# Mutations in a minibinder against Caenorhabditis elegans DBL-1

Target, protein DBL-1: RKNRKKGRKHHNTEAESNLCRRTDFYVDFDDLNWQDWIMAPKGYDAYQCQGSCPNPMPAQLNATNHAIIQSLLHSLRPDEVPPPCCVPTETSPLSILYMDVDKVIVIREYADMRVESCGCR

Starting binder: QEYRFNPKKRFDAFFSPGMRKILYNIFKEHPEHADVLIEYYDERKDDEKYREVLEDLLELKRKIQ

In silico complex, binder last:
Amino acid sequence: RKNRKKGRKHHNTEAESNLCRRTDFYVDFDDLNWQDWIMAPKGYDAYQCQGSCPNPMPAQLNATNHAIIQSLLHSLRPDEVPPPCCVPTETSPLSILYMDVDKVIVIREYADMRVESCGCR
Amino acid sequence: QEYRFNPKKRFDAFFSPGMRKILYNIFKEHPEHADVLIEYYDERKDDEKYREVLEDLLELKRKIQ
């Protein structure tokens, strides 16, 4: 049966592409020309936040009360009030093995390197 | 946290009992760091200082298994 793949007129045809969400974003350190000093990792999944913060604000977007009010006001006065922004709400660190200018090998954990979740703020 | 070690120094300067414990925990959580360090020292094992570190890194990785 193919009923579940048949779209409805009022379904969320734009939901995935329009709503604030985490999307894939891979950072390859070679693209930054950092490969000469970063020994590991060669790259990592940093992720990114993309999409809109609509009115009405869906609960899964983890919006603050400020963002909900801002979204409402944007709907009323779009030229005066911008919509809320889709931004990271949770991050996690990345452990990097690198070599400094004196050839000292360093293992350091860098905070806020990976997006775990996105929300409207 | 930051952990620093200088490859110009002998292994015993870097692999003190405290550092071995720290590296064990790091390698357990980040095995890719252990692999890259092993490769770095393996490529340089013609130098005895590097070979000594390589042997200790290999022993440490084996204990994680």
């Amino acid at each position: 049966r193919k009923n579940r793949k048949k779209g409805r007129k009022h379904h969320n045809t734009e939901a995935e592409s329009n709503l604030c969400r985490r999307t894939d974003f891979y950072v390859d350190f070679d693209d930054l020309n950092w490969q000469d000093w970063i020994m590991a990792p060669k790259g990592y999944d940093a992720y990114q936040c993309q999409g809109s913060c609509p009115n009405p604000m869906p609960a899964q977007l983890n919006a603050t009360n400020h963002a909900i009010i801002q979204s409402l006001l944007h709907s009323l006065r779009p030229d005066e009030v911008p919509p809320p922004c889709c931004v990271p709400t949770e991050t996690s660190p990345l452990s990097i093995l690198y070599m400094d200018v004196d050839k000292v090998i360093v293992i350091r954990e860098y905070a806020d390197m990976r997006v775990e979740s996105c929300g409207c703020r | 946290q930051e952990y620093r070690f200088n490859p110009k120094k002998r292994f015993d300067a870097f692999f003190s009992p405290g550092m071995r414990k720290i590296l064990y925990n790091i390698f357990k959580e980040h095995p890719e760091h252990a692999d890259v360090l092993i490769e770095y020292y393996d490529e340089r094992k013609d130098d005895e200082k590097y070979r000594e570190v390589l042997e200790d890194l290999l022993e440490l990785k084996r204990k994680i298994q």

All structures and effects on binding are estimates from a structure prediction model, presumably reasonable, and none was measured.

(1) The first design, R4Y/F5Y/P7E, ranked worse than the starting binder, which remained the reference. The mutations put two tyrosines in the binder's strand and an acid in the following loop. Neither binder could be placed reliably on the target, so contacts offered no explanation.

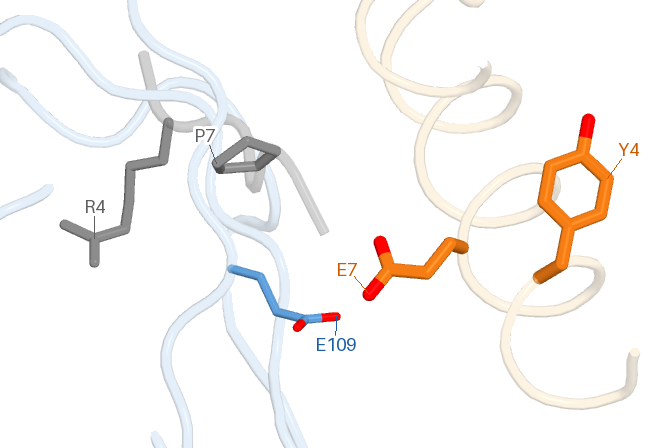
R4Y/P7E near target Glu109, with the old binder overlaid on the new pose (old side chains gray, new ones orange, target residues blue). The close-ups each come from a single predicted structure, whose polar contacts are dashed; the description keeps to bonds found in a majority of the models.

(2) Q1G/H30N/L37I also weakened predicted binding. These changes to two loop positions and helix 2 left the binding mode unresolved and were discarded.

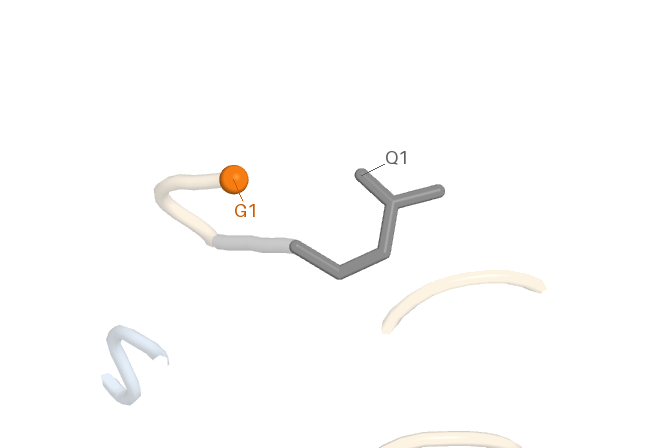
Q1G, with no target residue close enough to draw.

(3) With Q1E/F5W/H33I, predicted affinity rose, and this design became the reference. A defined pose emerged, in which binder Glu1 and Trp5 formed backbone hydrogen bonds with target Glu109 and Ile105, respectively, as in paired strands. The tryptophan lay against target Ile105 and Ile107, while Ile33 in binder helix 2 met target Leu97 and Ile107. Isoleucine plausibly suited this nonpolar surface better than the polar histidine, although its contribution was not isolated.

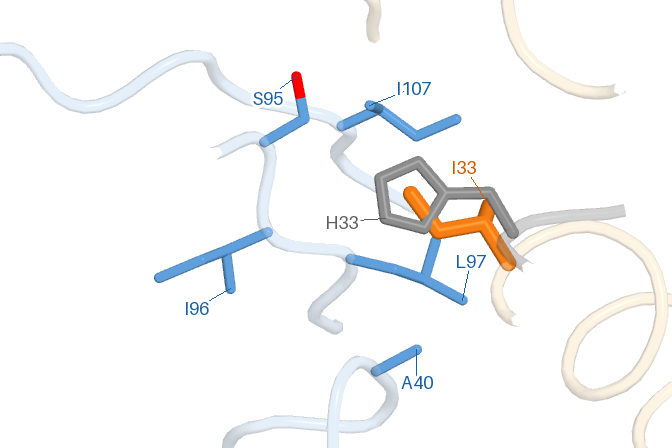
H33I among target Ala40, Ser95, Ile96, Leu97 and Ile107.

(4) K9G/E29K/E48P left predicted binding about the same and was not retained. None of these binder positions, in a loop, helix 1 and helix 3, contacted the target consistently before or after mutation.

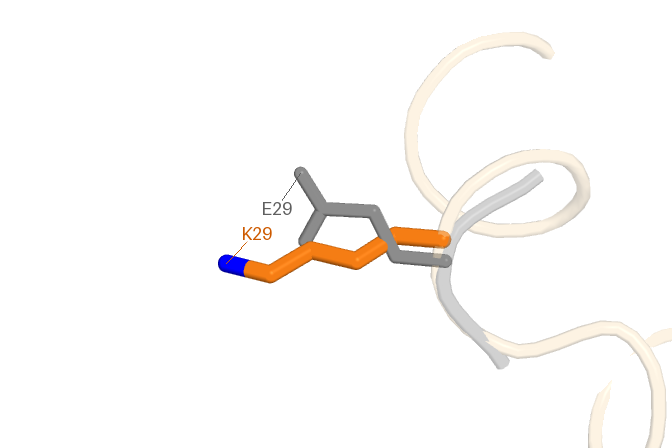
E29K, with no target residue in range.

(5) F11L/E48P/L60M was predicted to stabilize the complex and became the reference. Old and new side chains alike lacked persistent target contacts, leaving the gain unexplained by these positions' interactions with the target. An effect on the binder's own fold was possible.

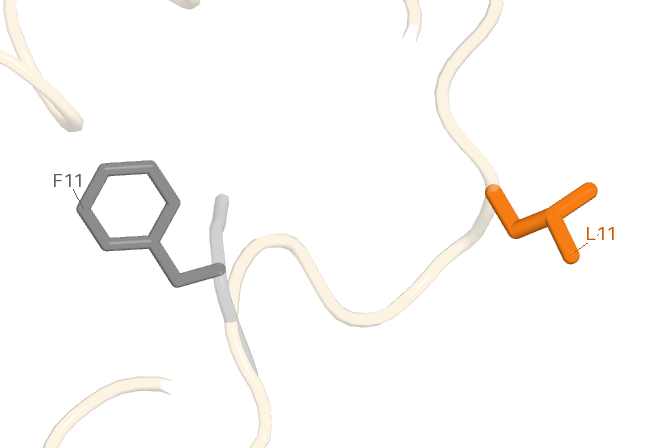
F11L, with the old binder overlaid on the new pose and no target residue nearby.

(6) Predicted affinity fell sharply with E2D/I33V/Y41Q, and no reliable pose remained. In the reference, binder Glu2 rested on target Val106 and Arg108, Ile33 on target Ser95 and Leu97, and Tyr41 grazed target Ile105. Each replacement was smaller, so a combined loss of packing was a reasonable explanation.

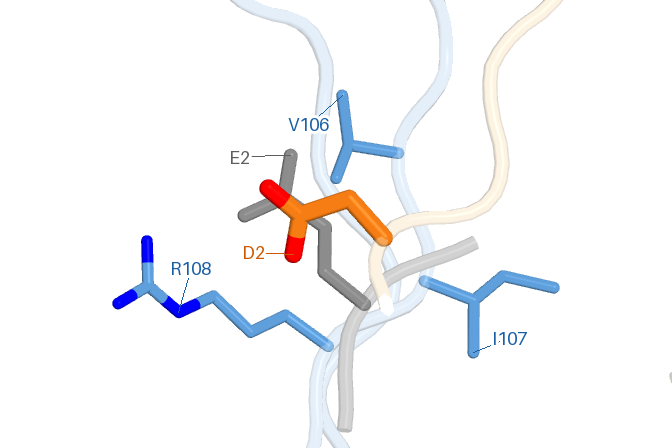
E2D beside target Val106, Ile107 and Arg108.

(7) N6T/E32M/I33W ranked far worse. Binder Asn6 had only brushed target residues 102 to 104, whereas Glu32 had contacted target Pro41 and Ile33 target Ser95 and Leu97. The new design had no dependable pose. Tryptophan may have been too bulky for the space isoleucine occupied, but the other mutations could have contributed.

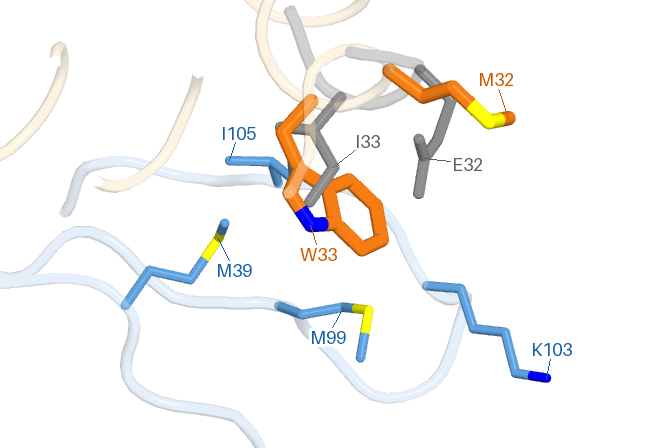
E32M/I33W with target Met39, Met99, Lys103 and Ile105, the old binder overlaid on the new pose.

(8) E1Q/W5F/I22E made little difference to predicted affinity, and design 5 remained the reference. Binder Gln1 kept the backbone bond to target Glu109 while removing a close pairing of negative charges. Phe5 reproduced the tryptophan's backbone bond and its packing against target Ile105 and Ile107, suggesting that a smaller aromatic ring could serve. Binder Glu22 made no lasting contact, and Pro7 lost its contact with target Ile105.

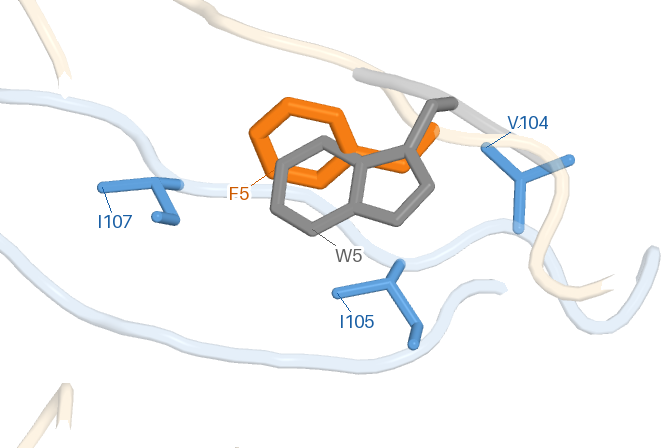
W5F beside target Val104, Ile105 and Ile107.

(9) Predicted binding was much stronger with M19E/I22E/H30N, which became the reference. The two new glutamates in binder helix 1 made no stable target contact, and Asn30 touched target Ser95 more lightly than histidine had. The added contacts arose in helix 2, where binder Glu32 hydrogen-bonded to the backbone of target Lys42 and Ile33 gained target Ala40 and Ile96. Asparagine may have let this helix settle more closely, but no design isolated that effect, and H30N had also been part of design 2.

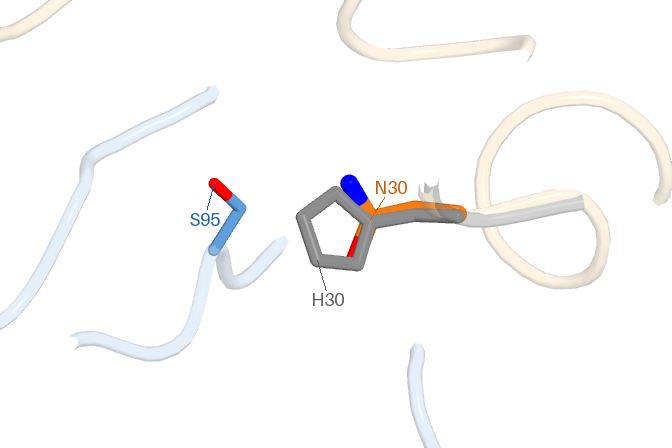
H30N next to target Ser95.

(10) R4Y/I33L/L37G was predicted to destabilize the complex greatly. Binder Tyr4 lost the arginine's salt bridge to target Asp100 and its packing against target Val104 and Val106. Leu33 reached target Pro41 but gave up Ile96 and Ile107, and Gly37 had no side chain to cover target Leu97 and Ile105. The pose shifted, breaking the backbone bonds to target Ile107 and Glu109.

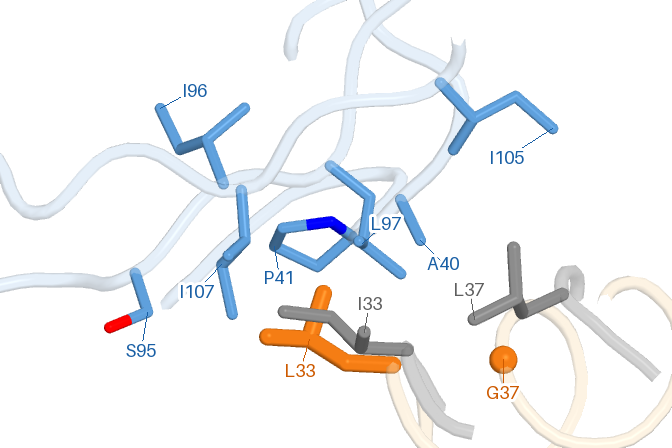
I33L/L37G with target Ala40, Pro41, Ser95, Ile96, Leu97, Ile105 and Ile107.

(11) W5F/N30H/I33M gave much weaker predicted binding and no trustworthy pose. Phe5 and His30 had both been compatible with a defined pose in design 8, which cast suspicion on Met33. A flexible, unbranched chain may have fitted the patch around target Leu97 poorly, although reverting Asn30 could also have been costly.

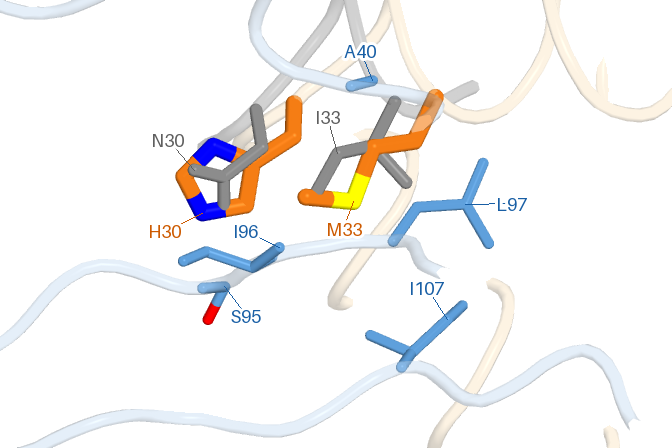
N30H/I33M near target Ala40, Ser95, Ile96, Leu97 and Ile107.

(12) W5L/P7Y/V36E ranked far worse, and the binder could no longer be positioned reliably. Binder Trp5 and Pro7 had both covered target Ile105, while Val36 had sat against target Met39, Ala40 and Leu97. Placing a carboxylate on that nonpolar patch was probably unfavorable, as was losing the aromatic ring at position 5.

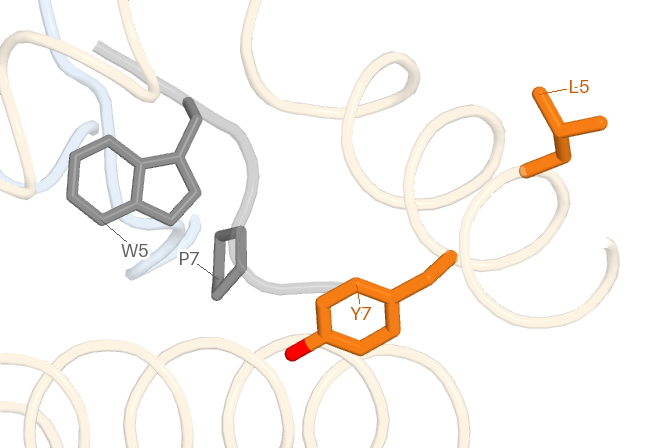
W5L/P7Y, with the old binder overlaid on the new pose and no target residue in range.

(13) With W5L/F27M/N30I, predicted affinity fell steeply. Binder Leu5 lay against target Glu109 instead of Ile105 and Ile107, and the displaced strand lost its backbone pairing and the salt bridge to target Asp100. Met27 lost the phenylalanine's faint contact with target Ile107. New interactions, including Ile30 against target Pro41 and Ser95 and a salt bridge from Glu2 to target Arg108, evidently did not compensate.

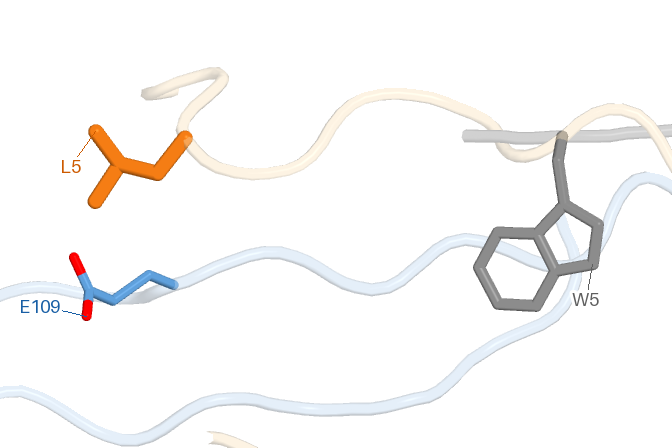
W5L near target Glu109, with the old binder overlaid on the new pose.

(14) E1H/E2F/I26F greatly weakened predicted binding. Binder His1 and Phe2 kept their predecessors' contacts, and Phe26 added target Ser95 to the existing contact with Ile107. However, binder Ile33 lost target Ile96 and Ile107. The larger residue at position 26 may have crowded it, though such modest contact changes did not fully explain the drop.

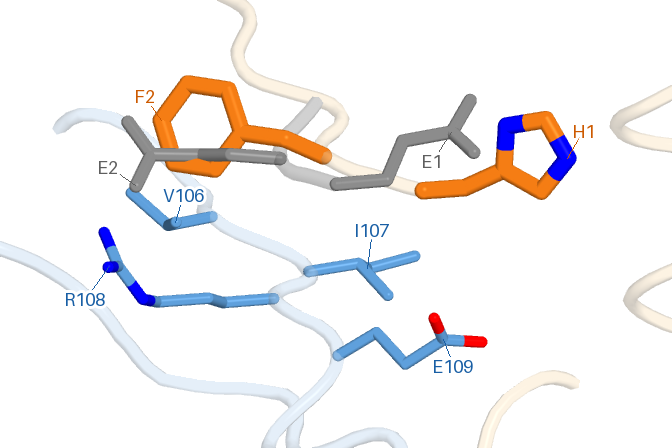
E1H/E2F along target Val106, Ile107, Arg108 and Glu109.

(15) P7L/Y40I/K49E ranked about level with the reference and was not carried forward. The pose shifted so that binder Leu7 replaced Tyr3 as the backbone partner of target Ile107, suggesting an alternative alignment of the strands. Binder Ile40 kept target Met39 and Met99 but, unlike tyrosine, did not reach Ile105. Position 49 still made no persistent contact.

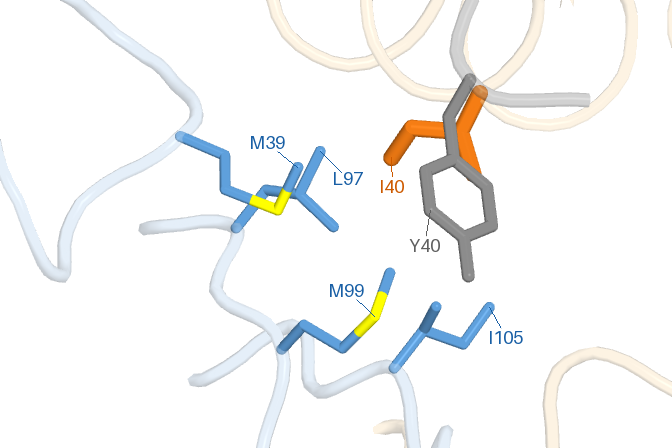
Y40I with target Met39, Leu97, Met99 and Ile105.

(16) A large fall in predicted affinity followed E1R/R4F/I33G, with no credible pose remaining. Glycine removed the side chain at the center of the binder's helical contact and may have loosened helix 2. Phenylalanine could not replace the salt bridge from Arg4 to target Asp100. Position 1 had bonded through its backbone and probably mattered less.

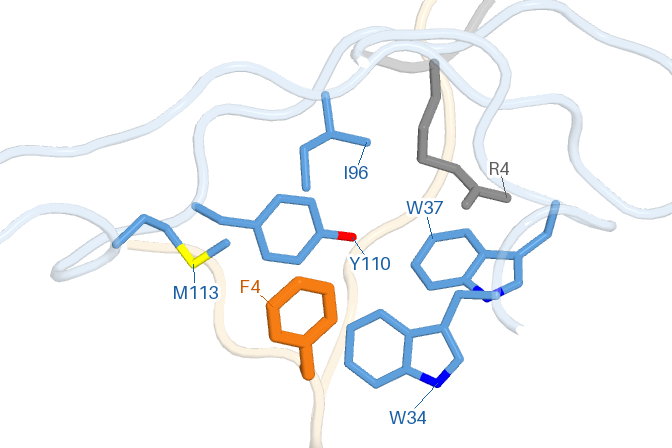
R4F with target Trp34, Trp37, Ile96, Tyr110 and Met113, the old binder overlaid on the new pose.

(17) P7L/L37I/M60L was predicted to destabilize the complex severely, leaving its geometry uncertain. Leu7 had been tolerated in design 15, and position 60 lay outside the interface. Binder Leu37 had contacted target Leu97 and Ile105, so the different branching of isoleucine was a plausible but unproven cause.

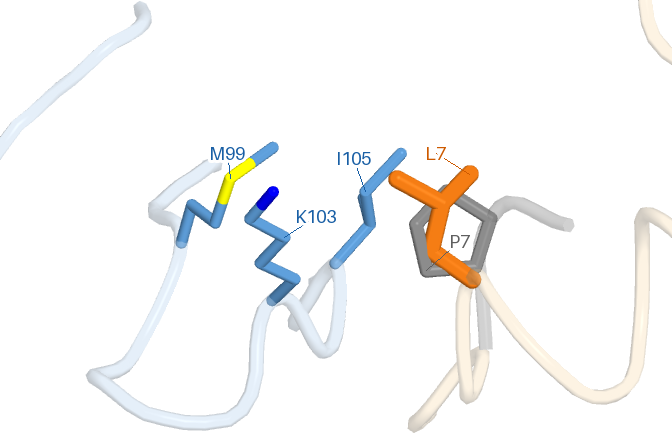
P7L near target Met99, Lys103 and Ile105.

(18) E1K/R4F/Y40F ranked far worse. Binder Lys1 and Phe40 preserved the earlier contacts, whereas Phe4 lay against target Val106 and Arg108 with no salt bridge to Asp100. The backbone bonds from binder Tyr3 and Trp5 also disappeared. This pattern suggested that Arg4 helped hold the strand in register.

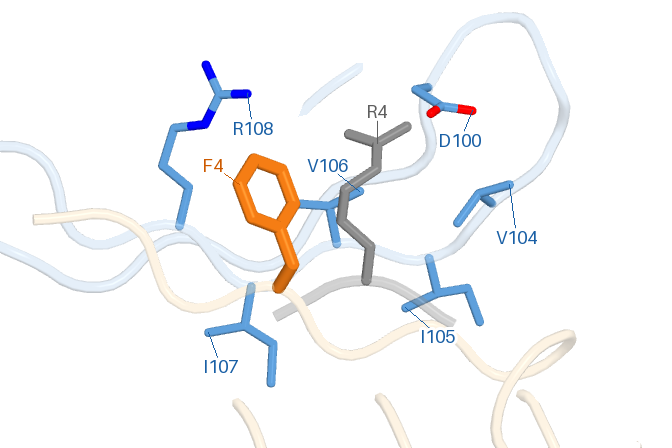
R4F with target Asp100 and Val104 through Arg108.

(19) Predicted binding was far weaker with W5F/N30S/E32D. The shorter Asp32 kept target Pro41 but lost the hydrogen bond to the Lys42 backbone, and binder Ser30 made no consistent contact. The pose shifted, moving Phe5 onto target Arg108 and Tyr110 and breaking the backbone bonds of binder Glu1 and Tyr3. Because Phe5 had been tolerated in design 8, its effect probably depended on the surrounding sequence.

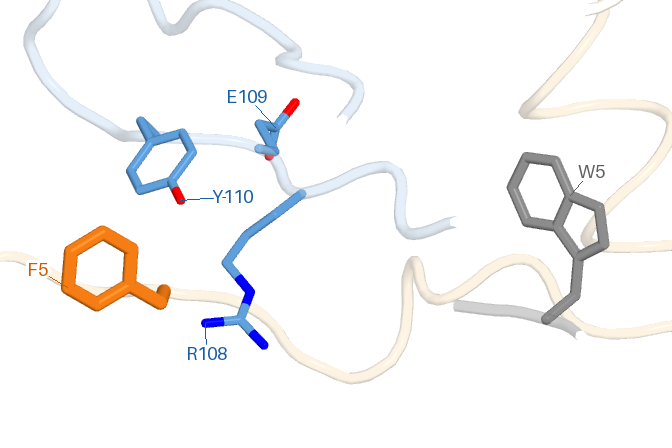
W5F near target Arg108, Glu109 and Tyr110, with the old binder overlaid on the new pose.

Design 9 was the best overall, combining Q1E/F5W/H33I, F11L/E48P/L60M and M19E/I22E/H30N. It ranked far better than the starting binder, and its interface was predicted with moderate confidence.

Final binder: EEYRWNPKKRLDAFFSPGERKELYNIFKENPEIADVLIEYYDERKDDPKYREVLEDLLEMKRKIQ

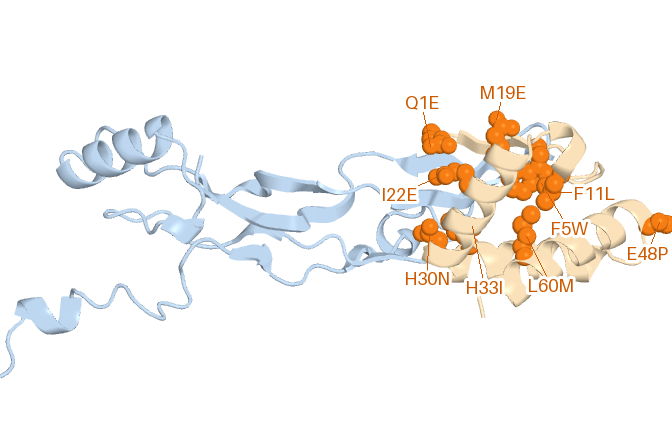
The final complex, with the target pale blue, the binder pale orange and side chains that differ from the start as orange spheres.

The predictions favored a binder strand paired through the backbones of residues 1, 3 and 5 with target Glu109, Ile107 and Ile105. Along it, they favored Arg4 for its salt bridge to target Asp100 and an aromatic residue, most dependably Trp5, over target Ile105 and Ile107.

Helix 2 supplied the other main contact surface. Here the predictions favored Ile33 against target Ala40, residues 95 to 97 and Ile107, with nonpolar Val36 and Leu37 around target Leu97. They also favored a bulky residue such as Tyr40 over target Met39 and Met99, and Glu32, long enough to reach the backbone of target Lys42.

Changes to avoid were an aromatic residue at binder position 4, leucine at 5, an acid at 36, and replacement of Ile33 or Leu37, even by close chemical relatives. Each of these preferences was inferred from mutations made in combination.